Student: The target is a C-type lectin domain-containing protein from Mytilus, possibly just one domain of it: MKYLILLPILCASCLPSEQLKRFVGSSDAGKTDPMLWMIINQLQASQTKITNLEHKVETKMSKLGEKLEAKISDLRDKDDKLNKKITDMEKKQMDNLGKQLSNFETKMRENSGKITDLKTDINLIKKYMKKNCNTGWKRFNNHCYMFRYDRLTWHQAKHECENNKAYLVKIETSAENRWISNEINFRARSSHGQIWIGLNDLVREGHFTWVGDNSSVGFSNWLSGEPNNHNGGEDCGAIQTNGRSTWNDNSCSHKTGYICEKHW

The starting nanobody, numbered sequentially along its chain: EVQLVESGGGLVQTGDSLRLSCAASGSISSNDIMAWFRQAPGKQRELVARVLDPDDTYYADFAKVRFTISRDTAKQTVYLQMSSLRPEDTAVYYCAVNLSSKDYWGQGTQVTVSS

Co-folded model of the target and the binder:
Amino acid sequence: MKYLILLPILCASCLPSEQLKRFVGSSDAGKTDPMLWMIINQLQASQTKITNLEHKVETKMSKLGEKLEAKISDLRDKDDKLNKKITDMEKKQMDNLGKQLSNFETKMRENSGKITDLKTDINLIKKYMKKNCNTGWKRFNNHCYMFRYDRLTWHQAKHECENNKAYLVKIETSAENRWISNEINFRARSSHGQIWIGLNDLVREGHFTWVGDNSSVGFSNWLSGEPNNHNGGEDCGAIQTNGRSTWNDNSCSHKTGYICEKHW
Amino acid sequence: EVQLVESGGGLVQTGDSLRLSCAASGSISSNDIMAWFRQAPGKQRELVARVLDPDDTYYADFAKVRFTISRDTAKQTVYLQMSSLRPEDTAVYYCAVNLSSKDYWGQGTQVTVSS
Repeated sequence: MKYLILLPILCASCLPSEQLKRFVGSSDAGKTDPMLWMIINQLQASQTKITNLEHKVETKMSKLGEKLEAKISDLRDKDDKLNKKITDMEKKQMDNLGKQLSNFETKMRENSGKITDLKTDINLIKKYMKKNCNTGWKRFNNHCYMFRYDRLTWHQAKHECENNKAYLVKIETSAENRWISNEINFRARSSHGQIWIGLNDLVREGHFTWVGDNSSVGFSNWLSGEPNNHNGGEDCGAIQTNGRSTWNDNSCSHKTGYICEKHW
Repeated sequence: EVQLVESGGGLVQTGDSLRLSCAASGSISSNDIMAWFRQAPGKQRELVARVLDPDDTYYADFAKVRFTISRDTAKQTVYLQMSSLRPEDTAVYYCAVNLSSKDYWGQGTQVTVSS
């Protein structure tokens, strides 16, 4: 709303009242026109109304100005409070991230130490796994094997393995059986036929166990129809040298080659 | 000390023949067994054939009909004659000898049979 900037002009309108009095009353022979005085009175009444209205508007404008200044002050206070809240939140967030980062760095350092320890352990295990068996012994996985072709009974072969801190071989997997078969087919002469392994039924007829630990047969590779118990008395297990990886039972008194096994 | 050097490998087609040779440097007795092994990628090394003398040989089942092992003791050389080659014969072929308690192996020769 525009102010009554015309207030000085309304005061200047009072001058026409003064000018009209001079103009009207100066030269007439004692008579004043009643019509002219009535017009002057109406103009003065209008000026009074204008002056009152100007005062009313000025008062309302002043009150509005005070209201606006109070509202601006309140908005400034709210803005300052929000800015402080934002700064406080940013500080709290930075501190929390700093703590989380520090905790993460600590955990990373701990894990790095564990990884280094594991690498050391793996290298020691690799060094152990690369360790060769003694001269005359062949390695397969975690065991050392001695292949002998001097002809002994099963019990004599068992004794020879024990004298070398070993036992007659226990064949636990198809991979082990295949490896052993390849080794004996490479080294055994055709005349050997079979090579003693740790299988026997000495404790319980028809129930074969491994001599080294008395365990039952898990993996088996018997020749079809074996063991057959055709040889009365003690029966002992042998692996074939005829290019087959199969096992046969035979009299423990037979003399042939043998295989010793020990932990690496 | 013995060194074994294989030769005669290469790329051939199905049905072709190859003759592998393995010459030994050093002292090998006529009583020492010589052999051929093979190893295909990702598989265990397997015996193909071995020979002591003409009357004492052994062949794996896959080799009995198609392969012949022979030995020239004077030249200290073992041969593997391979015929009717198949893609499954693709492998590195190794020569081997056992002297007392120690095995000696060649570096191997690649045989590749394409279809």

Tutor: Every structure and outcome here comes from a computed prediction, with no lab measurement behind it.

Student: The first round changes Y to S at position 58. Is the predicted binding stronger, weaker or unchanged?

Tutor: About unchanged, so the starting design remains the incumbent. In CDR2, Y58 lies against the target's N185, N242 and G243. Serine keeps the N242 contact and hydrogen bonds to the G243 backbone, perhaps offsetting the lost ring. Elsewhere, binder L47 gains a backbone hydrogen bond to target N182, while binder K64 nears the like-charged target R244.

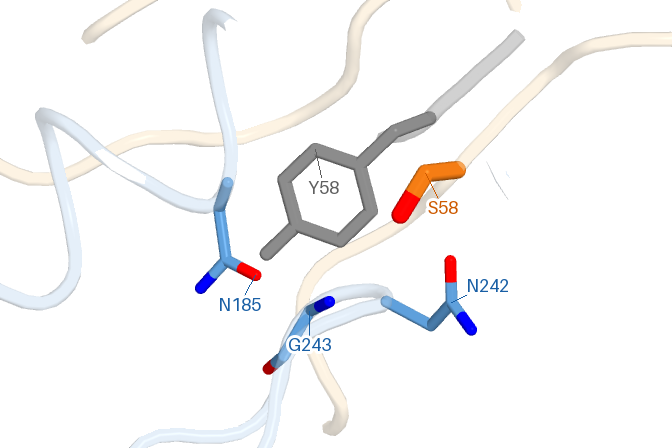
Y to S at position 58 beside target N185, N242 and G243, with the old side chain gray, the new one orange and target residues blue. Here and below, any dashes link polar atoms that lie close in one sampled model; a bond that most other predictions lack is treated as absent in the text.

Student: Is D to T at position 56 favourable or unfavourable?

Tutor: Unfavourable in the prediction, so it is dropped. D56 in CDR2 touches and hydrogen bonds to the target's S190. With threonine, which is uncharged and branched near the backbone, the complex cannot be placed reliably, leaving the cause open.

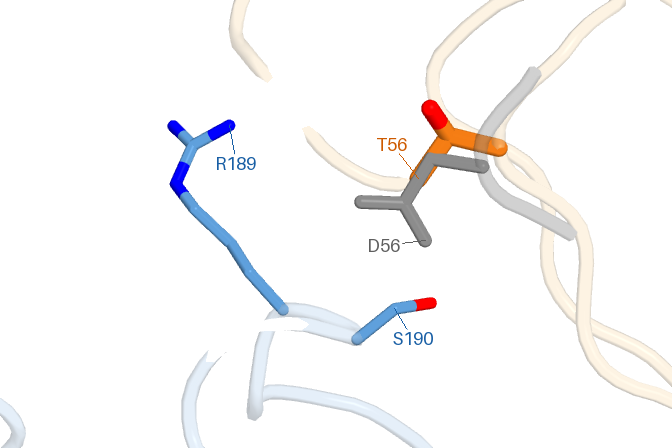
D to T at position 56, overlaid on the incumbent's pose, near target R189 and S190.

Student: Suppose we have L to Q at position 99. Would the binder be poorer?

Tutor: No, it is predicted to be better, and becomes the incumbent. This CDR3 position turns polar, but neither side chain touches the target consistently, so the contacts don't explain the gain.

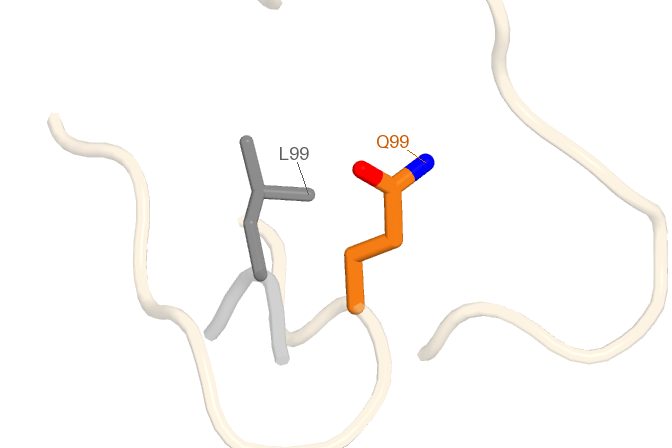
L to Q at position 99, with no target residue close enough to draw.

Student: Next come N to D at position 31, I to F at 33, D to L at 53 and N to G at 98. Affinity-enhancing or reducing?

Tutor: Expected to be enhancing, and all are carried forward. In CDR1, I33 rests against target F186 and R187, and the larger phenylalanine also reaches A188. Binder position 31 loses its backbone hydrogen bond to target R189, while 53 in CDR2 stays out of steady contact. In CDR3, glycine gives up most of N98's packing against target F186 and R187.

Meanwhile, binder A96 meets target F186, and the backbones of binder R45 and L47 bond to target N182. Binder R50 loses a hydrogen bond to target N242, and D56 its packing against target S190. An aromatic ring beside the target's F186 plausibly helps, but no substitution can be credited alone.

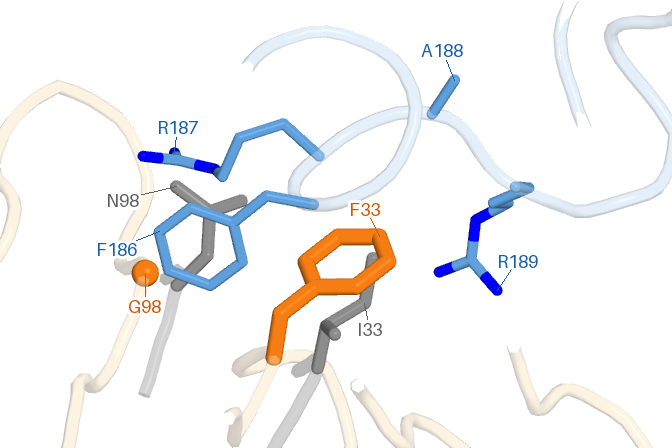
I to F at position 33 and N to G at 98, with target F186, R187, A188 and R189.

Student: Do A to T at position 35, L to D at 52, D to H at 56 and T to Q at 57 make the binder stick better?

Tutor: No, predicted binding is far worse, and the incumbent stays. Binder A35 sits against target F186 and L52 against target R189, while D56 hydrogen bonds to target S190 and T57 grazes it. The variant has no dependable pose. Threonine might crowd the target's F186, or CDR2 might be disturbed, but these causes can't be separated.

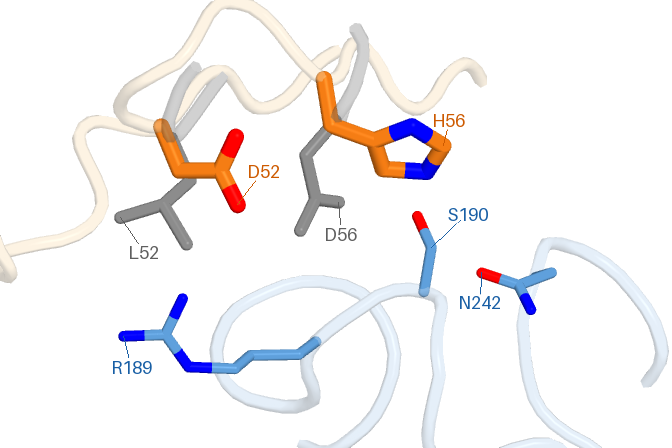
D to H at position 56 and L to D at 52, overlaid on the incumbent's pose, with target R189, S190 and N242.

Student: Does D to P at position 56 do anything to binding?

Tutor: Yes, it strengthens predicted binding, giving a new incumbent. Proline gives up D56's hydrogen bonds to target S190, but the neighbouring binder D55 now bonds to that residue's backbone and lies against target R189. Binder F33 loses contact with target A188, and Y58 a hydrogen bond to target N185. Proline restricts the backbone, so it may hold the loop with D55 facing the target. That suggests threonine's problem involves more than a lost hydrogen bond.

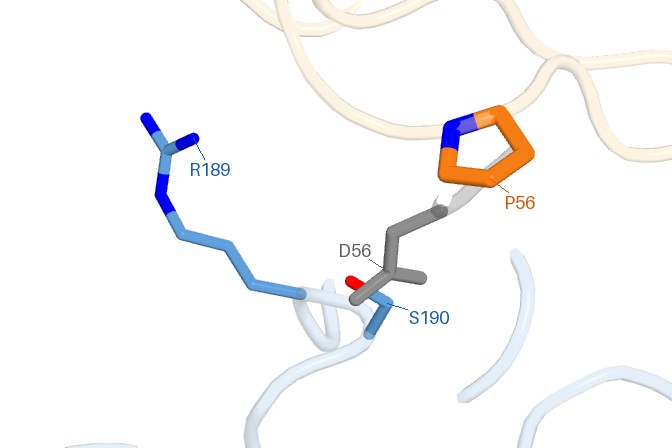
D to P at position 56, near target R189 and S190.

Student: Where do L to A at position 52, T to I at 57 and Q to H at 99 fall: stronger, weaker or no change?

Tutor: Stronger in the prediction, and this becomes the incumbent. Position 52 trades leucine's packing against target R189 for a backbone hydrogen bond to it. The backbones of binder D31 and L53 also bond to that arginine, and F33 rests against it. Position 57 has no lasting contact either way, and 99 only brushes target R187. The smaller alanine may let the arginine settle between CDR1 and CDR2, though it isn't tested alone.

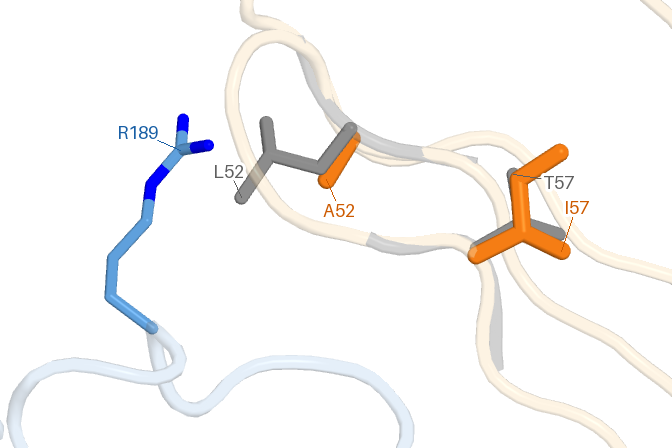
L to A at position 52 and T to I at 57, with target R189.

Student: Would D to V at position 55 be favourable?

Tutor: It is predicted to be strongly unfavourable, and is discarded. Binder D55 forms a salt bridge with target R189 and hydrogen bonds to S190, lying against both. Valine has no charged or polar group to offer, and only skims target A188. Binder D31 and A52 also lose their bonds to target R189, and R50 its bond to the target's F186 backbone. The aspartate seems to steady the surrounding network.

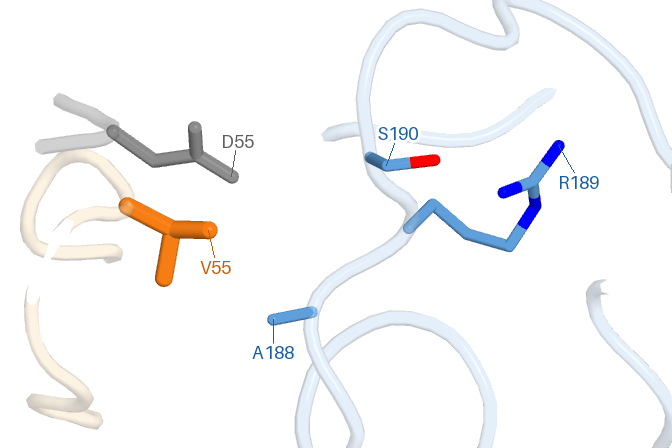
D to V at position 55, with target A188, R189 and S190.

Student: With A to G at position 35, would the binder be poorer?

Tutor: No, it is modelled as about as good, and the incumbent keeps alanine. Removing this CDR1 methyl group leaves only faint contact with target F186, so that bit of packing appears dispensable.

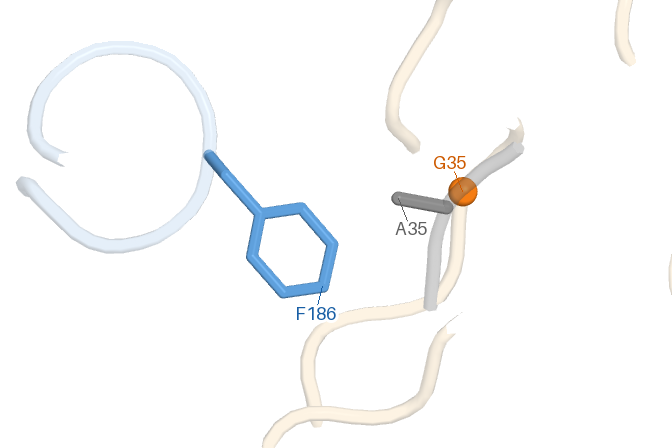
A to G at position 35, beside target F186.

Student: Is D to R at position 103 expected to enhance or reduce affinity?

Tutor: To reduce it greatly, so aspartate stays. D103 in CDR3 makes salt bridges with the target's K138 and R187, despite the acidic E183 nearby. Arginine yields no trustworthy pose, probably because it sets a positive charge against those positive partners.

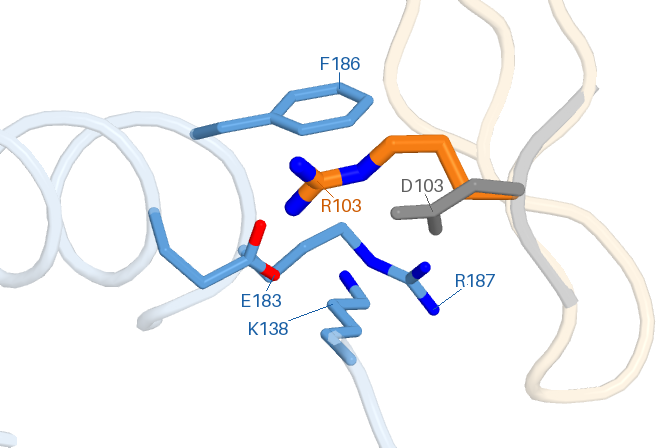
D to R at position 103, overlaid on the incumbent's pose, with target K138, E183, F186 and R187.

Student: Does the binder hold on better with A to R at position 52, Y to H at 58, S to Y at 100 and D to E at 103?

Tutor: No, predicted binding falls sharply, and none is kept. In the incumbent, the backbones of A52 and S100 bond to target R189 and R187 respectively. Binder Y58 again hydrogen bonds to target N185, and D103 has its salt bridges. The variant has no reliable placement. A bulky positive residue beside target R189 is a plausible culprit, and this round can't tell us whether glutamate alone would serve at 103.

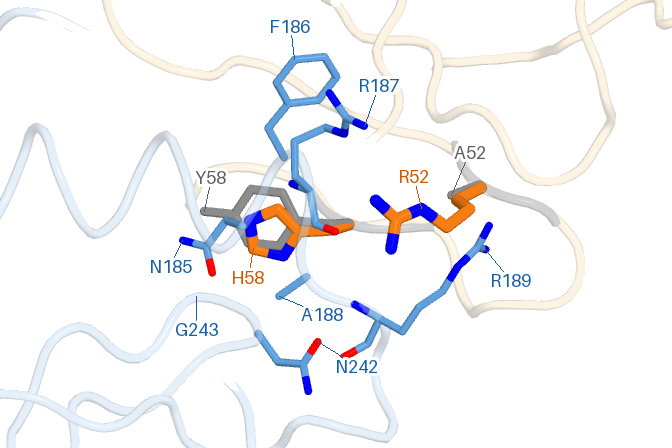
Y to H at position 58 and A to R at 52, overlaid on the incumbent's pose, with target N185 through R189, N242 and G243.

Student: Do R to G at position 50, P to L at 54 and G to V at 98 have any effect?

Tutor: Yes, they greatly weaken predicted binding, so the incumbent holds. R50 in CDR2 hydrogen bonds to the backbone of target N185, F186 and A188, and leans on F186. Binder P54 just grazes target R189, as G98 does target F186 and R187. No convincing pose emerges. Glycine cannot replace arginine's bonds, though the other substitutions could also reshape their loops.

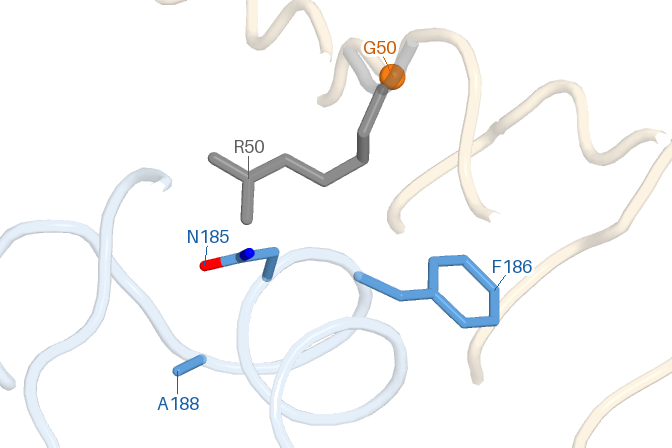
R to G at position 50, overlaid on the incumbent's pose, with target N185, F186 and A188.

Student: How would you sort D to W at position 31, A to V at 52, L to A at 53 and D to Q at 103: stronger, weaker or unchanged?

Tutor: Much weaker by prediction, and they are set aside. Binder D31, A52 and L53 all bond to target R189 through their backbones, and the variant's pose is too uncertain to show what survives. Glutamine lacks the charge for D103's salt bridges, and added bulk at 31 or 52 may hinder the target's R189. The blame can't be assigned.

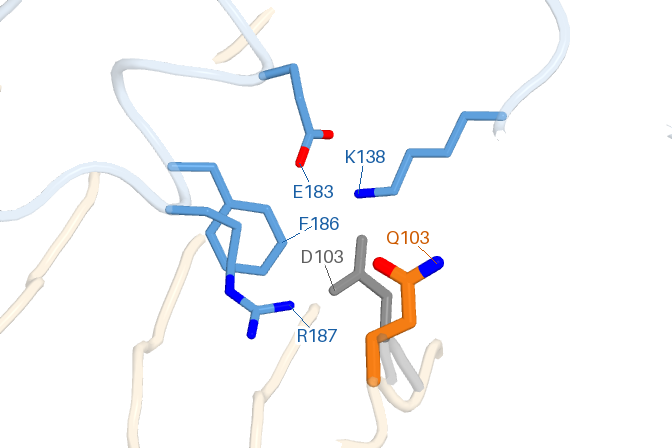
D to Q at position 103, overlaid on the incumbent's pose, with target K138, E183, F186 and R187.

Student: Is F to W at position 33 favourable or unfavourable?

Tutor: Highly unfavourable in the prediction, so phenylalanine remains. Binder F33 nestles against target F186, R187 and R189, whereas tryptophan gives no credible pose. Since isoleucine and phenylalanine both fit here, the double ring may simply be too large.

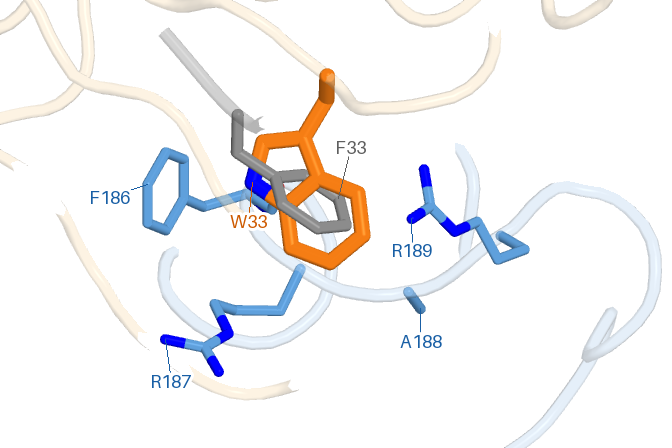
F to W at position 33, with target F186, R187, A188 and R189.

Student: Suppose we have R to F at position 50. A poorer binder?

Tutor: Yes, it is predicted to be far poorer, and is not kept. Phenylalanine could in principle pack against target F186, but it cannot donate R50's hydrogen bonds to the target backbone, and no reliable pose is found. Together with the glycine variant, this suggests those bonds matter.

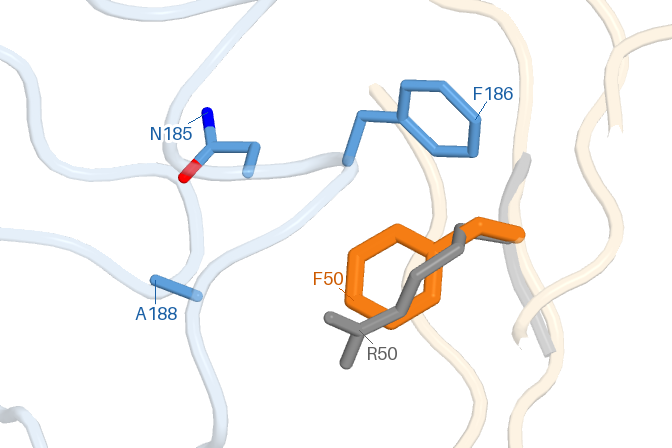
R to F at position 50, overlaid on the incumbent's pose, with target N185, F186 and A188.

Student: Should L to H at position 53 enhance or reduce affinity?

Tutor: It is expected to do neither, so leucine stays. Both residues bond to target R189 through the binder's backbone, which probably explains why the side chain matters little.

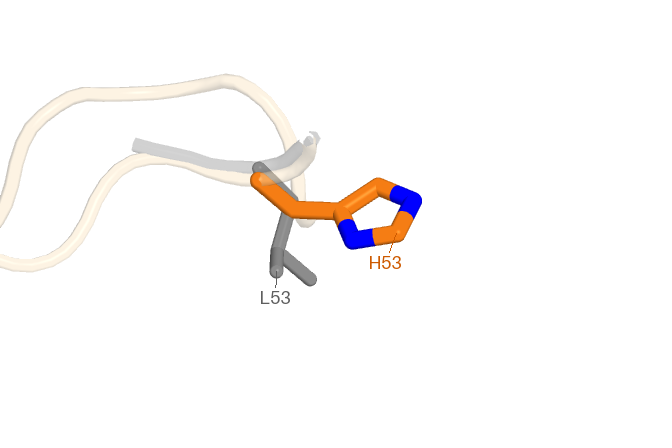
L to H at position 53, with no target residue close enough to draw.

Student: Which design is best overall?

Tutor: The incumbent from round seven, with a confidently modelled interface and far better predicted binding than the start. It carries D31, F33, A52, L53, P56, I57, G98 and H99: EVQLVESGGGLVQTGDSLRLSCAASGSISSDDFMAWFRQAPGKQRELVARVALPDPIYYADFAKVRFTISRDTAKQTVYLQMSSLRPEDTAVYYCAVGHSSKDYWGQGTQVTVSS

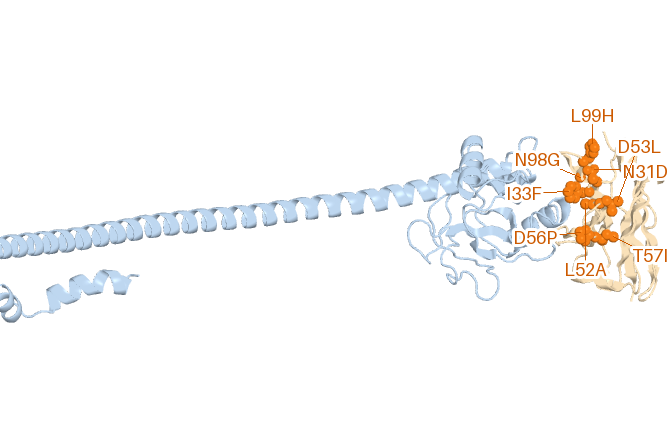
The final complex, with the target pale blue, the binder pale orange and side chains that differ from the start as orange spheres.

Student: What does this target want from a binder?

Tutor: The predictions favour gripping the target's helix around N182 to R187 and the following loop through S190. Target F186 suits a nonpolar surround, supplied by binder F33, A35, F37, L47 and A96. The nearby target backbone calls for the hydrogen bond donor R50. The target's positive charges favour aspartates: binder D55 for R189, and D103 for K138 and R187.

Proline at binder position 56 is favoured, and alanine at 52 accompanies the backbone bonds around target R189. Serine at 58, glycine at 35 and histidine at 53 each look tolerable. The predictions argue against tryptophan at 33, threonine at 56, valine at 55, a positive charge at 103, and giving up arginine at 50.